Engineer: The target is an Rv3235 family protein from Leucobacter, possibly just one domain of it: MVNASRKLQGATENPPVPSLTHASMSKEGAHTAQQESQQTPSTLTIRTLALNAVEAVHGIRPLEQLSRYVTGEVFERLLLQRSLRRDRKAVYRDERRIVPLPGRIVSSMPHPGKIHAAVVMHTGERSFAVVLRLEKIESRWRATELAIL

The starting antibody Fv, numbered sequentially along each chain, is: VH: DVQLQESGPSLVKPSQTLSLTCSVTGDSITNNFWSWIRKFPGNRLEYMGYVYHDGRTRYNPSLKSRISITRDTSKNQYYLDLNSVTTEDTATYYCANRFGYYWGQGTLVTVSA VL: DIVLTQSPATLSVTPGNSVSLSCRASQSVIGLLHWYQQKSHESPRLLIKFADELVSGIPSRFSGSGSGTDFTLSINSVETEDFGMYFCQQLLGKPMTFGGGTKLEIK

Folding the sequences together gives this model.
């Protein structure tokens, strides 16, 4: 289970400014659900989602664990990719298990409420990228695009 | 534990709209994909459609002109509306998540004059 | 629509014996196939996901195999609680579809 993702998802408050320095300015109560619901995911959360997607496609993690973090289209694509990979694995009798490890992440917010990210993934002998686009949908940041390159 | 419970009428007249509710407990409906499935007399199952957690729907083409699946996230419920029913819509209706891990107990709906 | 043909329609078996249930798809579903059990007056229960993955909590006497168009559910040493209907479901096509079912009954 991805602990970092869970810690950041569902956060509905902005970690901001004014509350502390001078609590006399008391806007913390007003930081409120709106601010939390607008918090962007951390780079750790994004890297963890990318890792979990790779793990799911390789059969290491139940794909169902991703359902709340991706759109339906992304989920269906991952499901197909997983099934095709299992079919190839059976044909070539590939028994190797991989242990993917996330590496560097590059992310940007080209528009408010939209994040583009690329996460490098390492499997010992090769590296590849996971490219994601995230948007807030139904009070949760979800991957609207996720490609394992 | 996630649990699903169907509710709604057990008898509907032809040409009316069949409306059912699925109440979900144990998790938010925004965390899964939710479906309606029906079982006809004679043990034939039909997948009616489902709704993604983003509100988009996928319907069985045979029902496309008559079916609507909607949600109310504040009540943690989702709904089936099937318009213009005939006696051939008599079936046991189930709510379930898309991947079949969670099912309601089913509710028999009879369409009869 | 992808048609799933289950055979036999009815299978009579003495408890303790093993059985195999067939599900054949009209076109490849590449392994996107689930197996369900449904006993009288109960809702369906997922047994096998994705052709061959046993669902947590399901007895290990159940297993699934196959890919493409031909799939098999096997029950090793049938127990009295195993009698009932068995359905396959494919998840690739639009719409998703079910097989017509196999009734497993006591001989």
């Amino acid at each position: 289970m991805v602990n970092a993702s869970r810690k950041l998802q569902g956060a509905t408050e902005n970690p901001p400014v004014p509350s502390l320095t001078h609590a006399s300015m008391s806007k913390e109560g007003a930081h409120t659900a709106q601010q939390e619901s607008q918090q962007t995911p951390s780079t750790l959360t994004i890297r963890t989602l990318a890792l979990n997607a790779v793990e799911a496609v390789h059969g290491i993690r139940p794909l169902e664990q991703l359902s709340r973090y991706v759109t339906g289209e992304v989920f269906e694509r991952l499901l197909l990719q997983r099934s095709l990979r299992r079919d190839r694995k059976a044909v070539y009798r590939d028994e190797r298990r991989i242990v993917p490890l996330p590496g560097r992440i590059v992310s940007s917010m080209p528009h408010p409420g939209k994040i583009h990210a690329a996460v490098v993934m390492h499997t010992g002998e090769r590296s590849f990228a996971v490219v994601l686009r995230l948007e807030k949908i139904e009070s949760r940041w979800r991957a609207t695009e996720l490609a394992i390159l | 534990d996630v649990q699903l419970q169907e509710s709604g009428p057990s008898l509907v007249k032809p040409s009316q709209t069949l409306s059912l509710t699925c109440s979900v407990t144990g998790d938010s409906i925004t965390n899964n994909f939710w479906s309606w499935i029906r079982k006809f007399p004679g043990n034939r199952l039909e997948y009616m459609g489902y709704v993604y957690h983003d509100g988009r729907t996928r319907y069985n083409p045979s029902l496309k002109s008559r079916i609507s699946i909607t949600r109310d996230t504040s009540k943690n419920q989702y709904y089936l509306d099937l318009n213009s029913v005939t006696t051939e819509d008599t079936a046991t209706y189930y709510c379930a998540n898309r991947f079949g891990y969670y099912w309601g107990q089913g509710t028999l709906v009879t369409v009869s004059a | 629509d992808i048609v799933l043909t289950q055979s036999p329609a009815t299978l009579s078996v003495t408890p303790g014996n093993s059985v195999s249930l067939s599900c054949r798809a009209s076109q490849s579903v590449i392994g996107l196939l689930h197996w369900y059990q449904q006993k009288s007056h109960e809702s369906p229960r997922l047994l096998i996901k994705f052709a061959d993955e046993l669902v947590s909590g399901i007895p290990s006497r159940f297993s699934g195999s196959g890919s493409g168009t031909d799939f098999t559910l096997s029950i090793n040493s049938v127990e009295t609680e195993d009698f009932g209907m068995y359905f396959c479901q494919q998840l690739l096509g639009k719409p998703m579809t079910f097989g017509g079912g196999t009734k497993l009954e006591i001989k």

Analyst: All structures and outcomes here come from computed predictions, not from measurements of affinity.

Engineer: VH Asn31, in CDR-H1, lies against target Arg68, and its backbone hydrogen-bonds to target Ser67. I'd welcome your opinion on whether Asn31Asp pushes affinity up or down.

Analyst: Up, by prediction, making this the best design so far. The binder shifts, and Asp31 forms salt bridges with target Arg68, Arg140 and Arg142. A negative charge probably suits this arginine cluster better than a neutral amide.

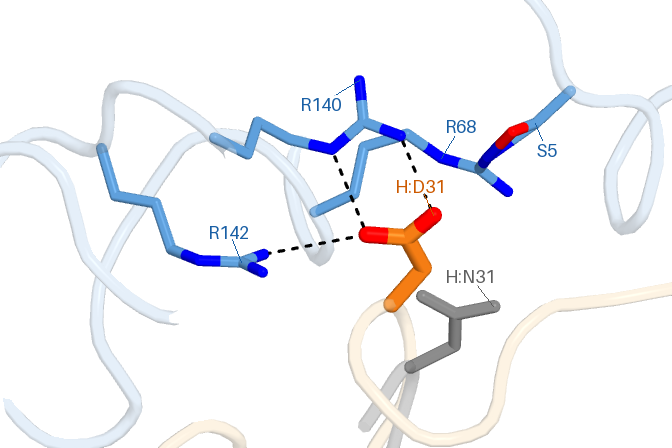
VH Asn31Asp near target Arg68, Arg140 and Arg142, with the old side chain gray, the new one orange and the target blue. In every panel, a dashed line is a polar contact in that particular model; only those that persist from model to model count as bonds in the text.

Engineer: VH Asp54 grazes target Ile137 and Glu138, while VH Phe99 contacts target Phe75 and Leu79. Is the interaction likely to be reinforced by Asp54Glu/Phe99Leu?

Analyst: Yes, it is predicted to be reinforced, and both substitutions carry forward. Glu54 reaches target Thr71 and hydrogen-bonds to the Gly72 backbone, while Leu99 sits against target Glu64 and Phe75. Longer reach or a better hydrophobic fit could be responsible, but neither is isolated.

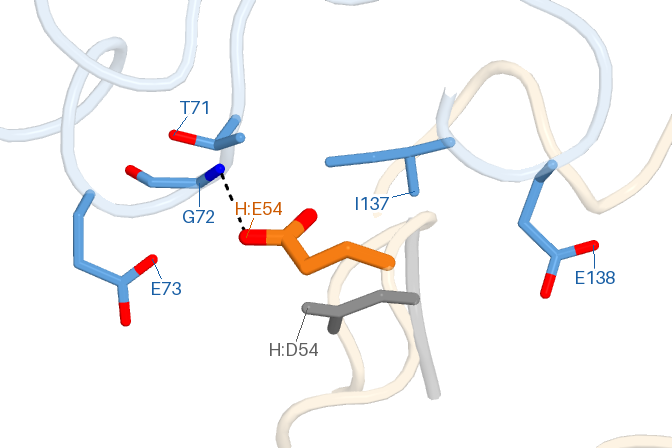
VH Asp54Glu with target Thr71, Gly72, Ile137 and Glu138.

Engineer: VL Glu53, in CDR-L2, forms a salt bridge with target Arg82. Is binding impaired by Glu53Tyr?

Analyst: Yes, predicted binding is impaired. Tyr53 only skims target Gly59, Arg82 and Arg86. New backbone hydrogen bonds elsewhere in VL apparently cannot make up for the lost charge pair.

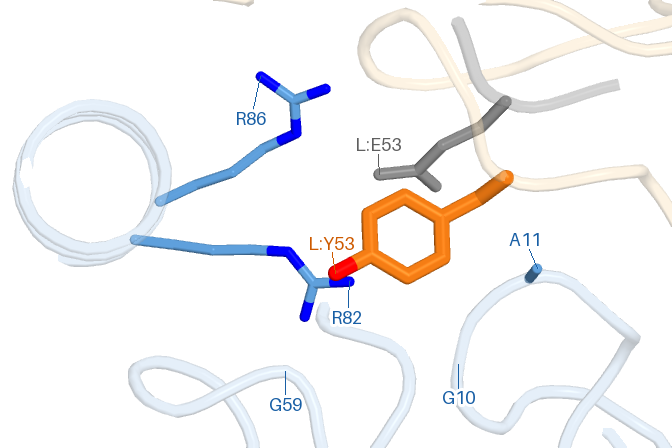
VL Glu53Tyr with target Gly59, Arg82 and Arg86.

Engineer: VH Phe33 covers target Ser67, Gly72 and Phe75, and VH Tyr52 also rests on Gly72. I need a binder at least as good as the best design so far. Does Phe33Leu/Tyr52Phe clear that bar?

Analyst: No, it falls short in the predictions. Leu33 keeps only target Phe75, while Phe52 meets target Gly72, Glu73 and Glu76. The smaller leucine may cover the helix less well, though losing the tyrosine hydroxyl could also matter.

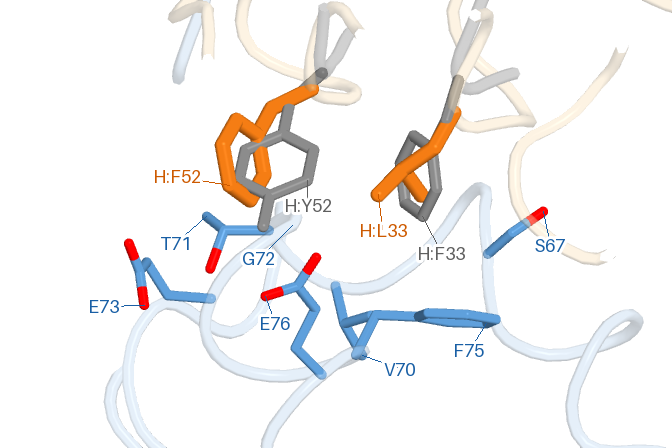
VH Phe33Leu/Tyr52Phe with target Ser67, Gly72, Glu73, Phe75 and Glu76.

Engineer: VH Asp31 pairs with the target's arginine cluster, and VH Phe33 has those same helix contacts. What happens to binding with Asp31Val/Phe33Leu?

Analyst: It is expected to go down. Val31 still touches target Arg68 but cannot form salt bridges, and Leu33 hardly reaches target Phe75 and Glu76. Either loss could explain the drop.

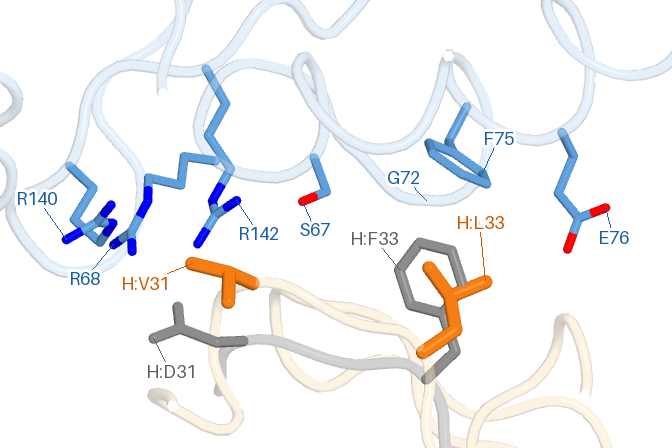
VH Asp31Val/Phe33Leu with target Arg68, Phe75, Arg140 and Arg142.

Engineer: VH Arg56, in CDR-H2, makes a salt bridge with target Glu73. Would you say Arg56Glu pushes affinity up or down?

Analyst: Neither direction, the predictions suggest, so Arg56 stays. Glu56 finds no lasting partner, and VH Glu54 moves from target Thr71 and Gly72 to Glu138. The bridge seems dispensable, or the rearrangement offsets its loss.

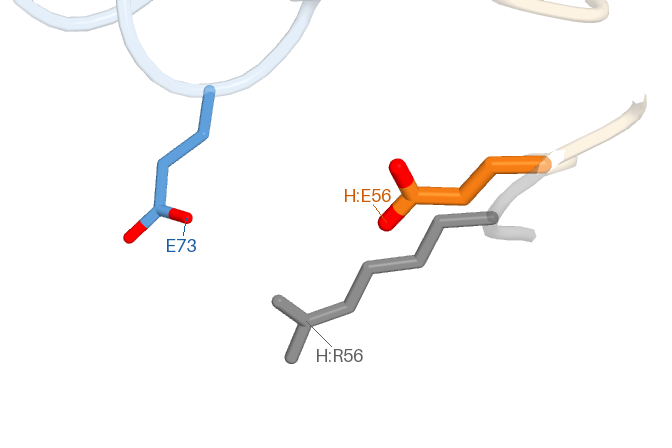
VH Arg56Glu with target Glu73.

Engineer: VH Tyr50, also in CDR-H2, hydrogen-bonds to target Glu76. Is the interaction likely to be reinforced by Tyr50His?

Analyst: Yes, the modelled interaction is stronger, and this becomes the best design so far. His50 scarcely touches Glu76, so its own contacts don't explain the gain. The shorter side chain may let the binder settle differently, as VH His53 gains a hydrogen bond to target Arg142.

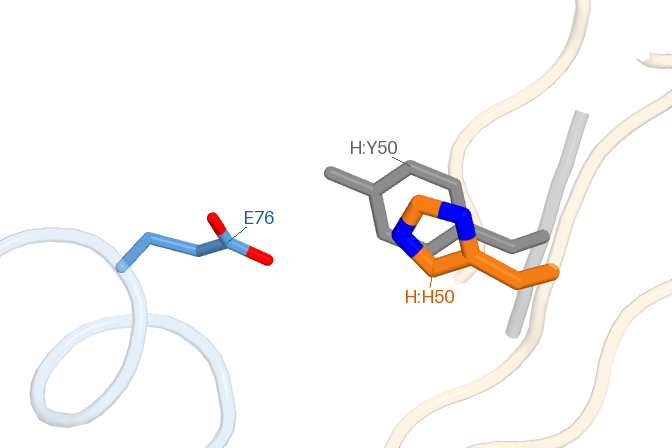
VH Tyr50His with target Glu76.

Engineer: VH Tyr101, in CDR-H3, leans on target Glu64 and hydrogen-bonds to it. Is binding impaired by Tyr101Glu?

Analyst: No, predicted binding is preserved, though without a gain Tyr101 stays. Glu101 remains against target Glu64, putting like charges together. The contacts don't explain why that is tolerated.

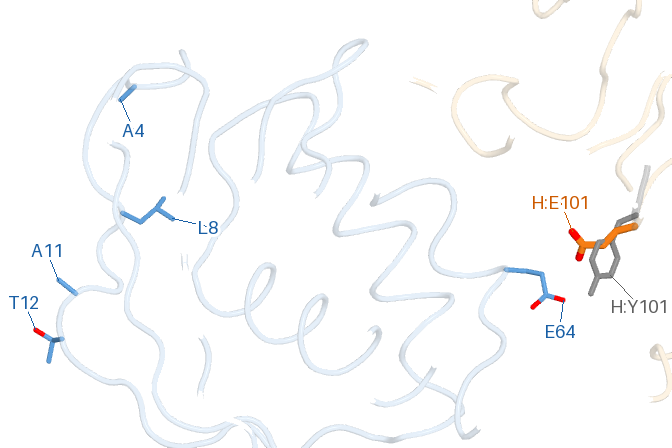
VH Tyr101Glu with target Leu8, Ala11 and Glu64.

Engineer: VH Arg98 forms a salt bridge with target Glu76, and VL Glu53 now pairs with target Arg82 and Arg86. Does VH Arg98Asp/VL Glu53Tyr at least match the best design so far?

Analyst: No, it is predicted to fall far short. The binder docks differently, with Asp98 pairing with target Arg126 and Tyr53 meeting target Arg104, Val120 and His122. Losing charge pairs on both chains probably destabilizes the original arrangement. Glu53Tyr already hurt an earlier design, and Arg98Asp's share is not isolated.

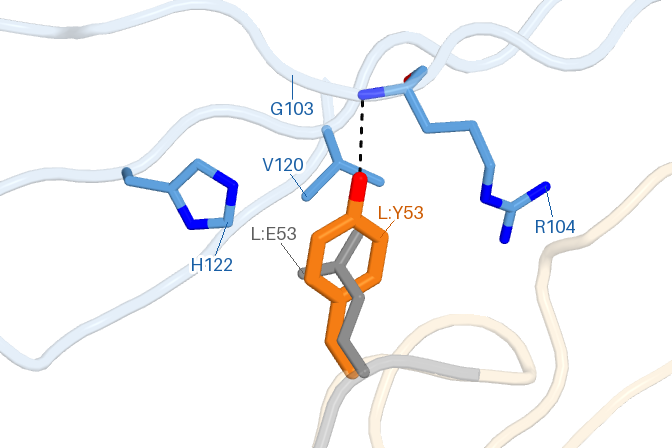
VL Glu53Tyr with target Arg104, Val120 and His122, the old binder laid onto the new pose.

Engineer: VL Leu32, in CDR-L1, nestles against target Leu79 and Ser83. What happens to binding with Leu32Tyr?

Analyst: Computed binding drops sharply. Tyr32 contacts target Leu79, Leu80 and Ser83 and hydrogen-bonds to both leucines' backbones, so lost contacts aren't the explanation. The binder shifts, perhaps because the ring is too bulky for this spot.

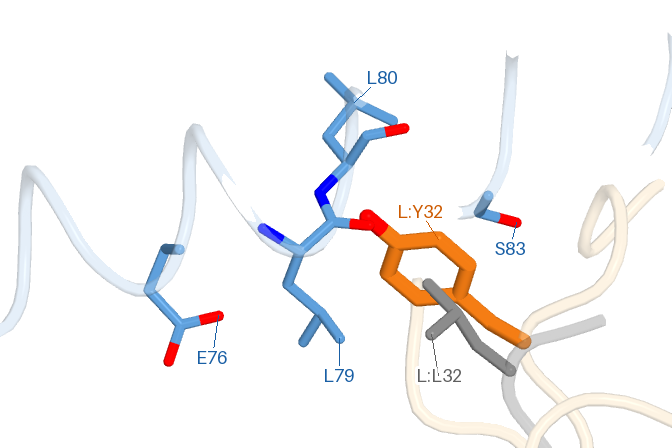
VL Leu32Tyr with target Leu79, Leu80 and Ser83.

Engineer: VH Asp31 currently bridges to target Arg68 and Arg140, with a backbone hydrogen bond to target Ser67. In your view, does Asp31Phe push affinity up or down?

Analyst: Down, as modelled. Phe31 lies against both arginines but loses the bridges and the hydrogen bond. Aspartate has now outdone asparagine and phenylalanine in single substitutions, which points to charge as what matters here.

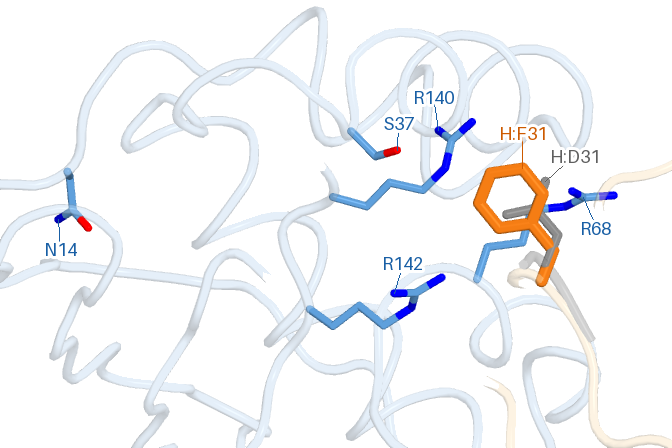
VH Asp31Phe with target Arg68, Arg140 and Arg142.

Engineer: VH Tyr52 now touches target Gly72 and hydrogen-bonds to target Glu76, while VL Leu92 just brushes target Leu80. Is the interaction likely to be reinforced by VH Tyr52Thr/VL Leu92Met?

Analyst: No, it is predicted to be severely undermined. Met92 makes fuller contact with Leu80, but Thr52 loses Glu76 and hardly reaches Gly72. Removing the ring is a plausible cause, although the methionine may contribute.

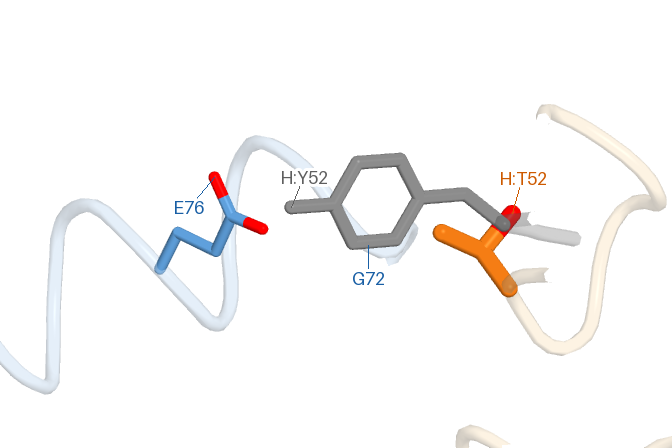
VH Tyr52Thr with target Gly72 and Glu76.

Engineer: VH Tyr102 has no consistent partner, and VL Glu53 bridges to target Arg82 and Arg86. Is binding impaired by VH Tyr102Trp/VL Glu53Asp?

Analyst: No, it holds about level in the predictions, and neither substitution is kept. Trp102 also lacks a partner, while the shorter Asp53 retains only the Arg82 bridge. Given the tyrosine result, charge at VL 53 may matter more than length.

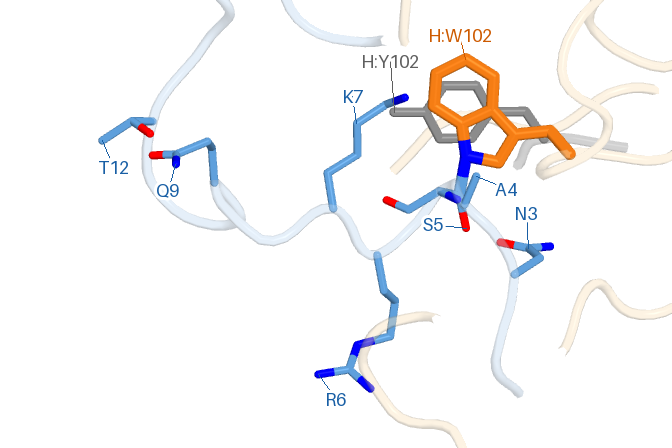
VH Tyr102Trp with target residues including Ala4, Arg6 and Lys7.

Engineer: VH Tyr101 still has its hydrogen bond to target Glu64. Is Tyr101Thr at least as good as the best design so far?

Analyst: Yes, it is predicted to match it, without replacing it. Thr101 makes only faint contact with Glu64, and VH His53 loses its hydrogen bond to target Arg142. With glutamate also tolerated, this tyrosine probably contributes little.

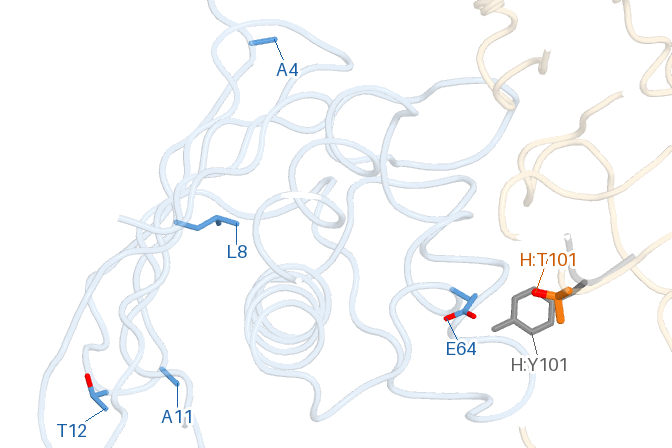
VH Tyr101Thr with target Leu8, Ala11 and Glu64.

Engineer: VH Asp27, in CDR-H1, forms a salt bridge with target Arg68. What happens to binding with Asp27Glu?

Analyst: Predicted binding stays put, and Asp27 remains. Glu27 makes no persistent contact, but VH Asp31 also pairs with Arg68, which may make this bridge redundant.

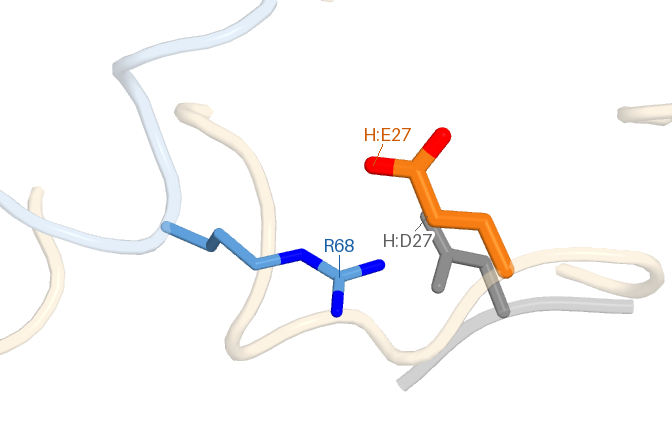
VH Asp27Glu with target Arg68.

Engineer: VH Tyr52 engages target Gly72 and Glu76, and VL Asp52 forms a salt bridge with target Arg86. Do you think VH Tyr52Gln/VL Asp52His pushes affinity up or down?

Analyst: Down, according to the predictions. Gln52 only skims target Gly72 and Glu73, while His52 trades the Arg86 salt bridge for a hydrogen bond. Both changes plausibly cost something, but they can't be separated.

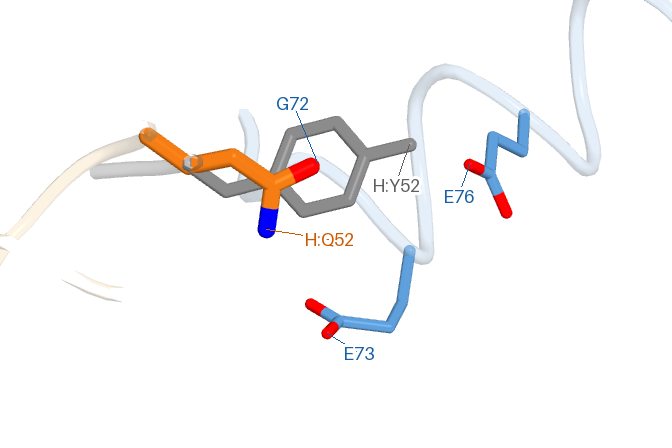
VH Tyr52Gln with target Gly72, Glu73 and Glu76.

Engineer: Which design is best overall?

Analyst: The one with VH Asn31Asp/Tyr50His/Asp54Glu/Phe99Leu and VL unchanged. It is predicted to bind far better than the start, with a confidently modelled interface. Its sequence is: VH: DVQLQESGPSLVKPSQTLSLTCSVTGDSITDNFWSWIRKFPGNRLEYMGHVYHEGRTRYNPSLKSRISITRDTSKNQYYLDLNSVTTEDTATYYCANRLGYYWGQGTLVTVSA VL: DIVLTQSPATLSVTPGNSVSLSCRASQSVIGLLHWYQQKSHESPRLLIKFADELVSGIPSRFSGSGSGTDFTLSINSVETEDFGMYFCQQLLGKPMTFGGGTKLEIK

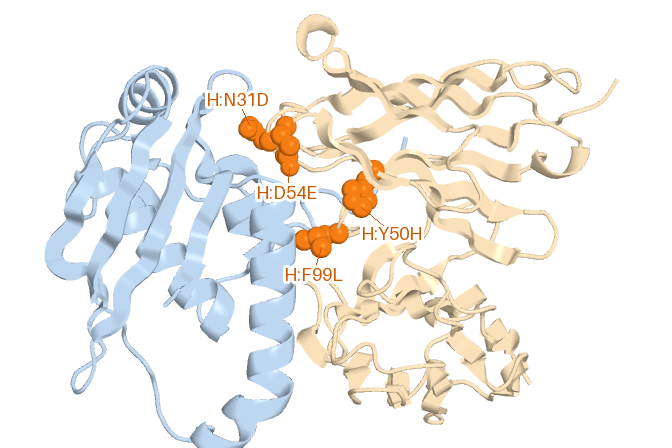
The whole final complex, with the target pale blue, the binder pale orange and side chains that differ from the start as orange spheres.

Engineer: What does this target want from a binder?

Analyst: The predictions favor acids facing its arginines: aspartate at VH 31 for target Arg68 and Arg140, and glutamate or aspartate at VL 53 for target Arg82. They also favor keeping VL Asp52 opposite target Arg86 and VH Arg98 opposite target Glu76, though those change only in paired substitutions.

With the same caveat, they favor VH Phe33 and Tyr52 as aromatic cover for the target helix around Gly72. Leucine suits VL 32 beside target Leu79, histidine beats tyrosine at VH 50, and VH Glu54 and Leu99 help as a pair. VH 27, 56 and 101 tolerate the changes tried.

They argue against removing the charge at VH 31 or VL 53, shrinking those aromatic side chains, or putting tyrosine at VL 32, where extra contacts accompany much weaker predicted binding.